# Fitting a minibinder to adenosylcobinamide kinase

The starting design is a 93-residue minibinder that lays its third helix across adenosylcobinamide kinase from Bacillaceae. All structures here are computed, and every outcome reflects a prediction rather than a measured affinity.

Target sequence: MIWFISGGARSGKSTYAENKAAELYEEAERKNGAVNLIYAATARASDEEMAERIRRHRAGRPEIWQTIEVPWDLRQVSEAGGKGDVLLVDCLTVWLNNMLFYRKETRTSKLTDIIGGLIQAAKEKEQQLLFVSNDVNEDLPSSDRMIADYTYKLEAVHRFIVSQADRAVQVNAGLPLDWKGEAG

Starting binder: MEIKDKKSYGFLIAAESENEFIVLLYDKKTNELHEVELKNKEEYDKFIKEFSDKPGLYIPLEELKSKSKEELFIIAYVEYLSYVDIFGEDDDQ

Folding the sequences together gives this model.
């Protein structure tokens, strides 16, 4: 099952996503026995202060979580996991930074190919895959060409994931709003 | 550069070498990066210590020089949003 979870600053989207992933993990463990709960951090390994504060905070997670760092090729997230594992990718906005400004991959088709490869691999392994992303469009000035290009590509990535996802949830002030789910 | 109200700044971008020191401050009021004038390592170290409670992007000087101000802003701001989602902003206190 493929989830897309989004929200703005202070939305509570990360907490919602972590709780949802843990719920899915507990259900999967009850039904199928031992599975893994994997947190895939997209932040690059570095001495950057913001990234370090985030890593220290995340190091306090319950021991049921296995943390991996996957800043470039997101297909490695499914490769690190086995059949039926629950995978949380946090987050797409940082991953896009890595690809655009460090890997210098600016082609949207290559970006979506990587994500599509991860989604396909997760489906083949019956893994549960959750993507977390920020709604940065409301916070960035759109008049700058570089900023507009970033937001355009982020939107293309979001649209691609939503087209492949079973569930899409927007979190607002801690309150989830389902954008996409099972037809009623 | 005279810093009047630290709460108006969200984050900093900083780089140093043996002979060059650069700090950019994100001004939340103007939504812009402002370069801080620093003459030497002593001024740089003093500034970093004074702003040590602010989130910062610390990168190699060559990396900072290889990117435009707009690229640096997007990189730091996106990471700052993730930080704020977890820790809140200083003016929330």
């Amino acid at each position: 099952m493929i989830w897309f979870i989004s929200g703005g600053a202070r939305s509570g989207k990360s907490t919602y996503a972590e709780n949802k992933a843990a719920e899915l993990y507990e259900e999967a463990e009850r039904k199928n026995g031992a599975v893994n709960l994997i947190y895939a951090a997209t932040a690059r390994a570095s001495d950057e202060e913001m990234a370090e504060r985030i890593r220290r905070h995340r190091a306090g997670r319950p021991e049921i979580w296995q943390t991996i760092e996957v800043p470039w090729d997101l297909r490695q997230v499914s490769e690190a996991g086995g059949k039926g594992d629950v995978l949380l990718v946090d987050c797409l906005t940082v991953w896009l930074n890595n690809m655009l400004f460090y890997r210098k991959e600016t082609r949207t088709s290559k970006l979506t190919d990587i994500i599509g490869g991860l989604i396909q691999a997760a489906k083949e392994k019956e893994q549960q895959l959750l993507f977390v992303s920020n709604d940065v469009n409301e916070d960035l000035p759109s008049s700058d060409r570089m900023i507009a290009d970033y937001t355009y590509k982020l939107e293309a990535v979001h649209r691609f994931i939503v087209s492949q996802a079973d569930r899409a949830v927007q979190v607002n002030a801690g309150l989830p709003l389902d954008w996409k789910g099972e037809a009623g | 550069m005279e810093i009047k109200d630290k709460k108006s700044y969200g984050f900093l971008i900083a780089a140093e070498s043996e002979n060059e020191f650069i700090v950019l401050l994100y001004d939340k009021k103007t939504n812009e990066l402002h370069e801080v004038e620093l003459k030497n390592k002593e001024e740089y170290d003093k500034f970093i210590k004074e702003f040590s409670d602010k989130p910062g992007l610390y990168i190699p000087l060559e990396e900072l020089k290889s990117k435009s101000k707009e690229e640096l802003f997007i990189i730091a701001y996106v990471e700052y949003l993730s930080y704020v989602d977890i820790f809140g902003e200083d003016d929330d206190q």

Along that helix, the binder's Ile74 and Ile75 cover a hydrophobic patch around target Phe101, while Val78 nestles among target Thr93, Val94, Asn97 and Tyr150. Further on, Asp85 pairs with target Lys13, and an acidic tail reaches target Arg10. The binder's fourth strand runs past target Glu49 and Met50. Throughout, residues belong to the binder unless marked as the target's.

## 1. Val78→Ser, Glu89→Gln

This mutant is predicted to bind far worse than the starting design, which remains the current lead. It has no reliable pose, so its contacts are unknown. Serine probably fills Val78's niche poorly, but glutamine also removes a charge that pairs with target Arg10, and the effects cannot be separated.

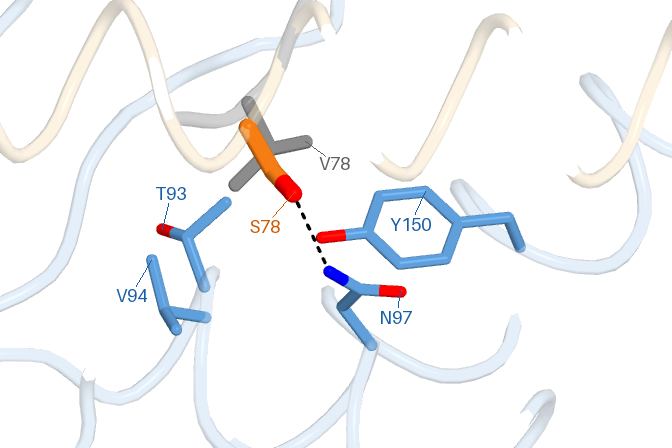
Val78→Ser, with the old side chain gray, the new one orange, and target Thr93, Val94, Asn97 and Tyr150 blue. Each close-up shows one of several predicted models, with close polar atoms joined by dashes; the text goes by what most predictions agree on, which may be fewer bonds.

## 2. Ala76→Thr, Tyr83→Asp, Glu89→Arg

The three edits together score far below the current lead and leave the binder's placement uncertain. In the lead, Ala76 grazes target Met50, Tyr83 hydrogen-bonds to target Arg53, and Glu89 pairs with target Arg10. Losing the tyrosine's reach and ring is one plausible cause.

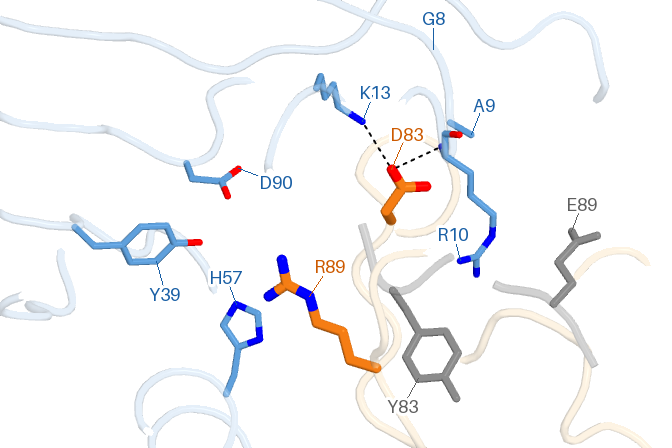
Tyr83→Asp and Glu89→Arg, with target residues including Arg10, Lys13 and His57.

## 3. Ala76→Pro, Tyr80→Ala

Predicted binding is far worse, and no convincing pose emerges. Both original residues only brush target Met50, so lost contacts explain little. Proline lacks the backbone hydrogen that a helix relies on and may distort the binding helix, though removing tyrosine's bulk could also matter.

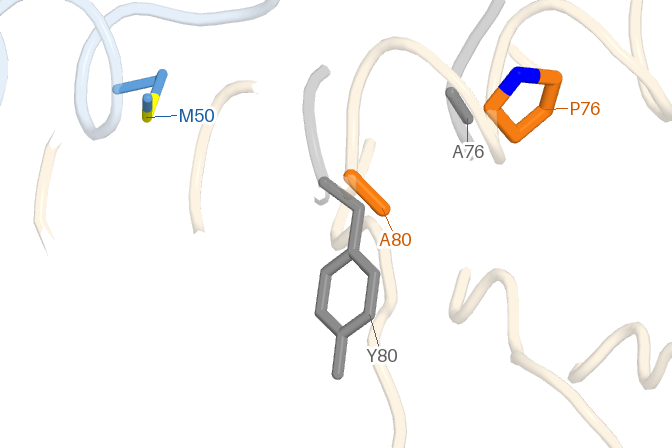
Ala76→Pro and Tyr80→Ala beside target Met50.

## 4. Glu71→Ser, Tyr83→Phe, Glu89→Ile

This combination scores below the current lead. Ser71 still touches target Phe101 but no longer reaches target Met146. Without a hydroxyl, Phe83 trades the hydrogen bond to target Arg53 for packing against that residue and target Met50. Ile89 gives up the salt bridge to target Arg10. Each edit removes something, so none can be singled out.

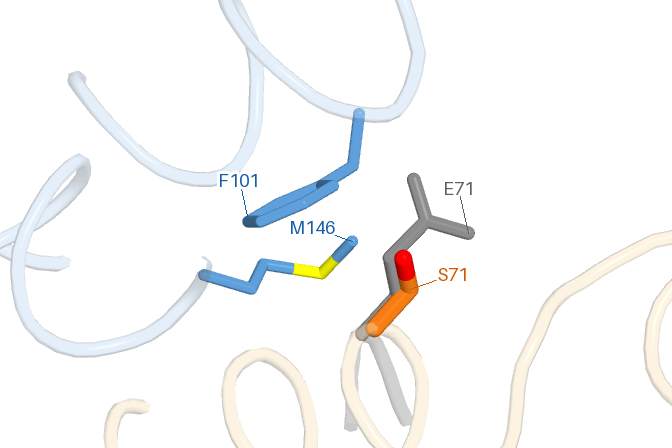
Glu71→Ser next to target Phe101 and Met146.

## 5. Ile59→Leu, Glu79→Asp, Asp85→His

The mutant scores far below the current lead and cannot be placed with confidence. In the lead, Ile59 has no stable target contact and Glu79 sits near the like-charged target Glu48. Asp85 seems to have most to lose: a bulky, mostly neutral histidine is unlikely to reproduce its salt bridge to target Lys13 and hydrogen bond to target Ser14.

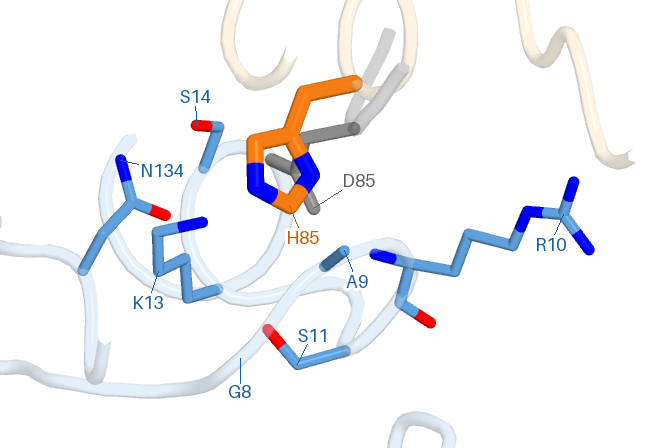
Asp85→His, with the mutant laid onto the earlier design's pose, near target Lys13, Ser14 and Asn134.

## 6. Tyr58→Arg, Ile59→Phe, Glu79→Asp

With these edits, the design is predicted to bind worse. Arg58 turns packing against target Glu49 into a salt bridge, Phe59 just grazes target Tyr102, and Asp79 faces target Asp47 instead of target Glu48. Charge repulsion apparently moves rather than disappears, and the new salt bridge may not repay the lost ring.

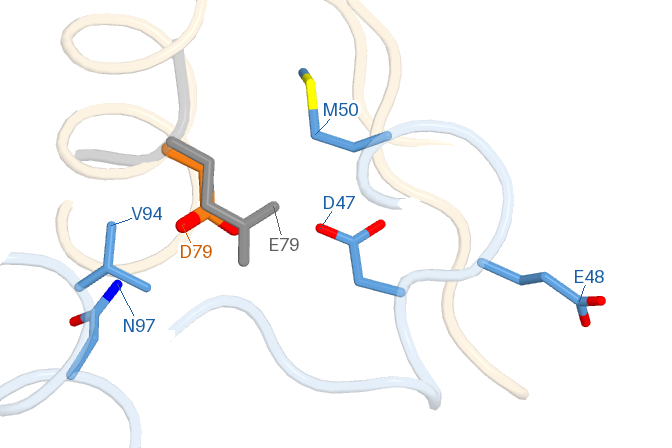
Glu79→Asp among target Asp47, Glu48, Met50, Val94 and Asn97.

## 7. Ser52→Glu, Glu89→Asp

This pair scores about level with the current lead and is not kept. Position 52 bonds to target Arg53 through its backbone, so the bond survives a new side chain. The shorter Asp89 scarcely reaches target Arg10, suggesting that this salt bridge contributes little.

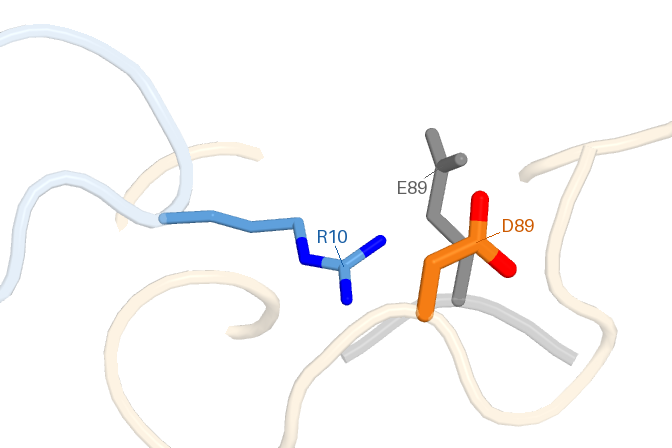
Glu89→Asp near target Arg10.

## 8. Glu79→Tyr, Val84→Glu

Predicted binding is essentially unchanged, so the current lead stays. Tyr79 removes an acid near target Glu48 and rests on target Val94, while Glu84 adds a salt bridge and a hydrogen bond to target Arg10. However, Glu89 loses its bridge to that arginine, and Ile75 its backbone bond to target Asn97. Gains and losses may cancel.

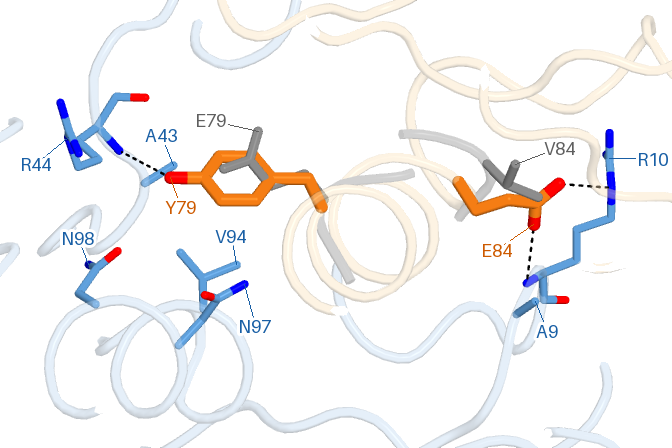
Glu79→Tyr and Val84→Glu, with target residues including Ala9, Arg10 and Val94.

## 9. Glu63→Gln, Asp85→Asn

Swapping both acids for amides gives a mutant that scores below the current lead. Gln63 lets go of target Tyr102. Asn85 hydrogen-bonds to target Lys13 and Asn134 but lacks the salt bridge and the bond to target Ser14. This fits a preference for negative charge at 85, although either edit could be responsible.

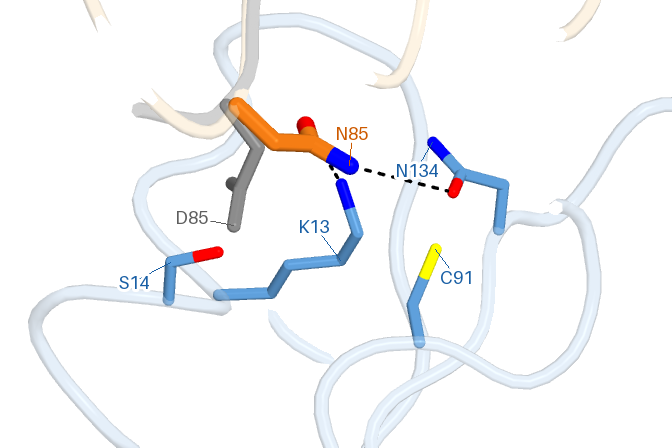
Asp85→Asn, with the old binder laid onto the new pose, beside target Lys13, Ser14, Cys91 and Asn134.

## 10. Glu70→Met, Glu89→Asp

This mutant is predicted to bind better, and both edits pass into the current lead. Glu70 holds a negative charge near target Asp144. Methionine removes it, keeps the packing against target Asp144 and Met146, and adds target Ile147, which Phe73 releases. Asp89 retains the bridge to target Arg10 here. Since Glu89→Asp also appears in the neutral mutant 7, Met70 is the likelier contributor.

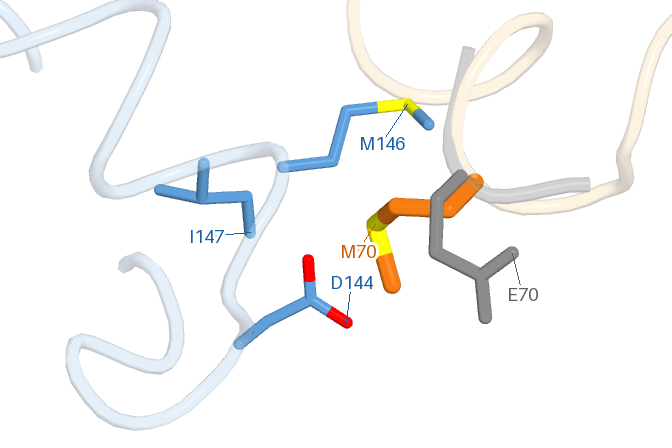
Glu70→Met against target Asp144, Met146 and Ile147.

## 11. Gly56→Lys, Lys67→Leu, Ser82→His

The trio scores above the current lead and is carried forward. Where Ser82 hardly meets the target, histidine hydrogen-bonds to target Asp90 and lies against target Cys91 and Val94. Leu67 covers target Phe101 as well as Tyr102. Lys56 exchanges a backbone bond with target Met50 for a salt bridge to target Asp47. Fuller packing and better charge pairing may both help.

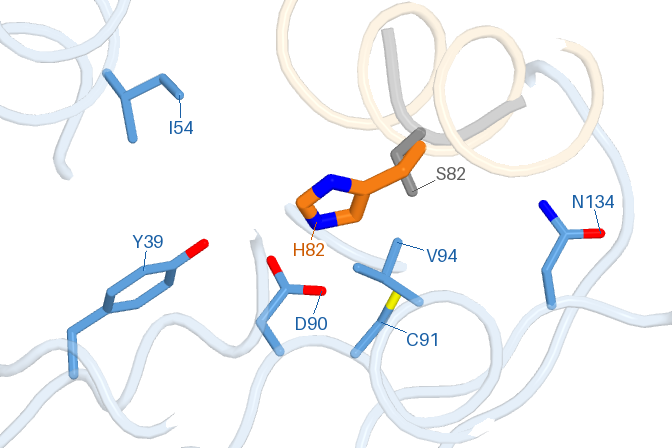
Ser82→His amid target residues including Asp90, Cys91 and Val94.

## 12. Val78→Ala, Glu79→Lys

Here the design is predicted to bind far worse. Alanine only skims the niche that valine fills, and His82 loses its hold on target Asp90 and Val94, even as Lys79 gains a salt bridge to target Asp47. Together with mutant 1, this suggests that Val78 is an anchor, though neither mutant changes it alone.

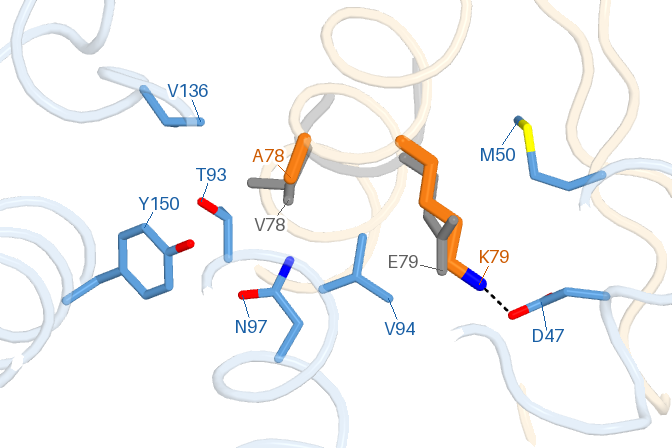
Val78→Ala and Glu79→Lys, with target residues including Asp47, Thr93, Val94, Asn97 and Tyr150.

## 13. Tyr77→Phe, Asp89→Lys

The result scores on a par with the current lead, which stands. Phe77 keeps the contact with target Leu140 and also meets target Asp139, so the hydroxyl seems dispensable. Lys89 forfeits the salt bridge to target Arg10, another hint that this pairing matters little.

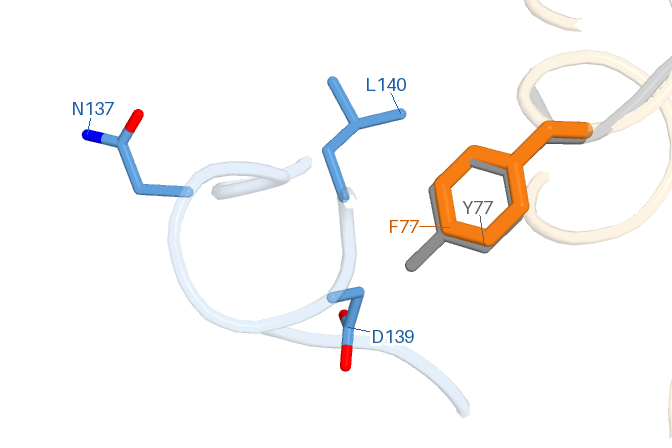
Tyr77→Phe beside target Asn137, Asp139 and Leu140.

## 14. Lys56→Tyr, Phe73→Met

These edits make no clear difference to predicted binding and are dropped. Tyr56 replaces the salt bridge to target Asp47 with a hydrogen bond and packing, while Met73 holds target Leu140 and adds target Ile147. Each appears to do its predecessor's job by other means.

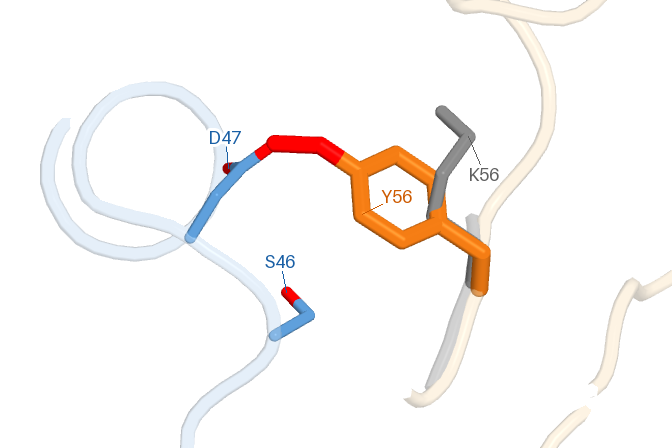
Lys56→Tyr next to target Ser46 and Asp47.

## 15. Lys56→Pro, Glu79→Arg

This mutant scores below the current lead. Pro56 leaves target Asp47 for target Glu49, and Arg79 takes over the salt bridge while abandoning target Val94. Tyr58, Leu67 and Phe73 each lose a contact, although others form. Proline may disturb the strand, or arginine may shift how the helix sits.

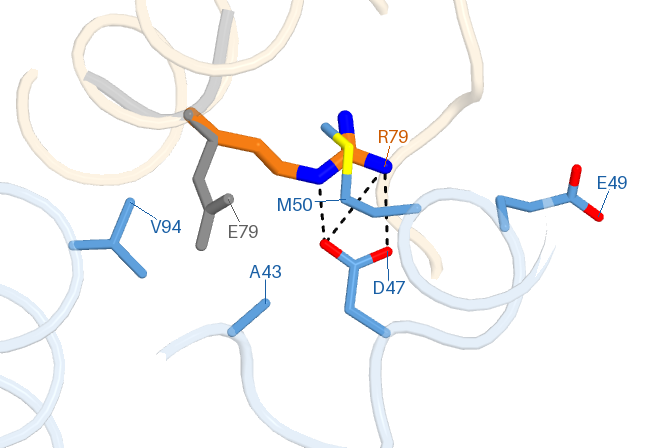
Glu79→Arg near target residues including Asp47, Met50 and Val94.

## 16. Asp53→Glu, Ile59→Leu

The pair is predicted to bind better, and this mutant becomes the current lead. Leucine, branching farther from the backbone, settles against target Tyr102, which isoleucine only brushes. Position 53 stays at the fringe of target Arg53, and Ile86 regains target Ile54. The contacts point toward Leu59, without isolating its effect.

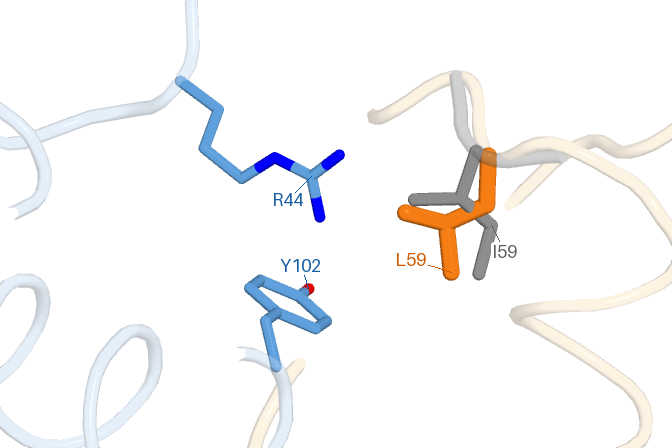
Ile59→Leu beside target Arg44 and Tyr102.

## 17. Leu59→Ile, Met70→Lys, His82→Glu

Together these edits score below the current lead. Ile59 withdraws from target Tyr102. Lys70 forms a salt bridge with target Asp144 but sheds target Met146 and Ile147, and Glu82 puts a like charge beside target Asp90 in place of a hydrogen bond. The new bridge seemingly cannot offset these costs.

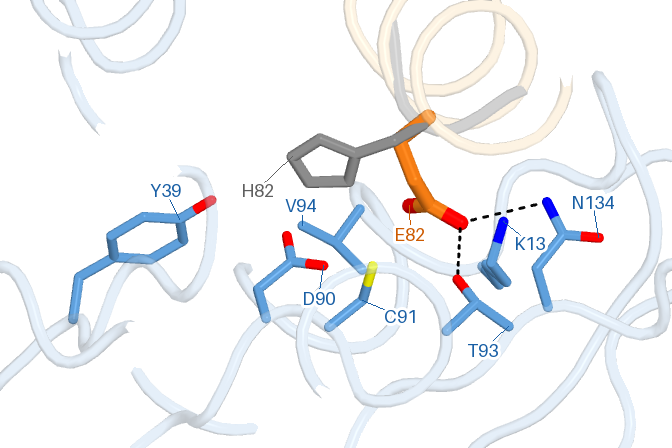
His82→Glu among target residues including Asp90, Cys91 and Val94.

## The resulting design

The best design is mutant 16, predicted to bind far better than the start, with a confidently modelled interface. It carries Asp53→Glu, Gly56→Lys, Ile59→Leu, Lys67→Leu, Glu70→Met, Ser82→His and Glu89→Asp.

Final binder: MEIKDKKSYGFLIAAESENEFIVLLYDKKTNELHEVELKNKEEYDKFIKEFSEKPKLYLPLEELKSLSKMELFIIAYVEYLHYVDIFGDDDDQ

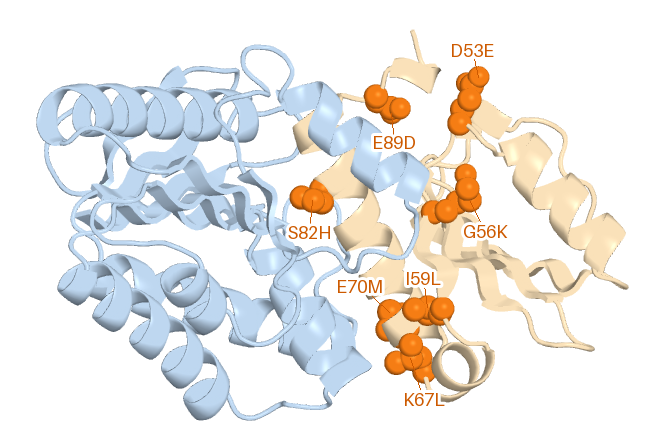
The whole final complex, with the target pale blue, the binder pale orange, and side chains that differ from the start as orange spheres.

## What this target wants

Because every mutant combines edits, preferences at single positions are inferences. The predictions favor hydrophobic cover over target Phe101, Tyr102, Met146 and Ile147, supplied by Leu59, Leu67, Met70, Ile74 and Ile75, with Val78 filling the niche beside target Val94. Further along the helix they favor matched polar groups: histidine at 82 for target Asp90, tyrosine at 83 for target Arg53, and aspartate at 85 for target Lys13 and Ser14. Ile86 and Phe87 complete the contact at target Ile54 and His57.

There appears to be room for lysine or tyrosine at 56, methionine at 73, phenylalanine at 77 and either charge at 89. The predictions disfavor mutants that shrink Val78, remove Asp85's charge, put acids at 70 or 82, place aspartate or a basic residue at 79, or bring proline into the binding helix or strand. They also warn against buying a salt bridge at the cost of hydrophobic packing.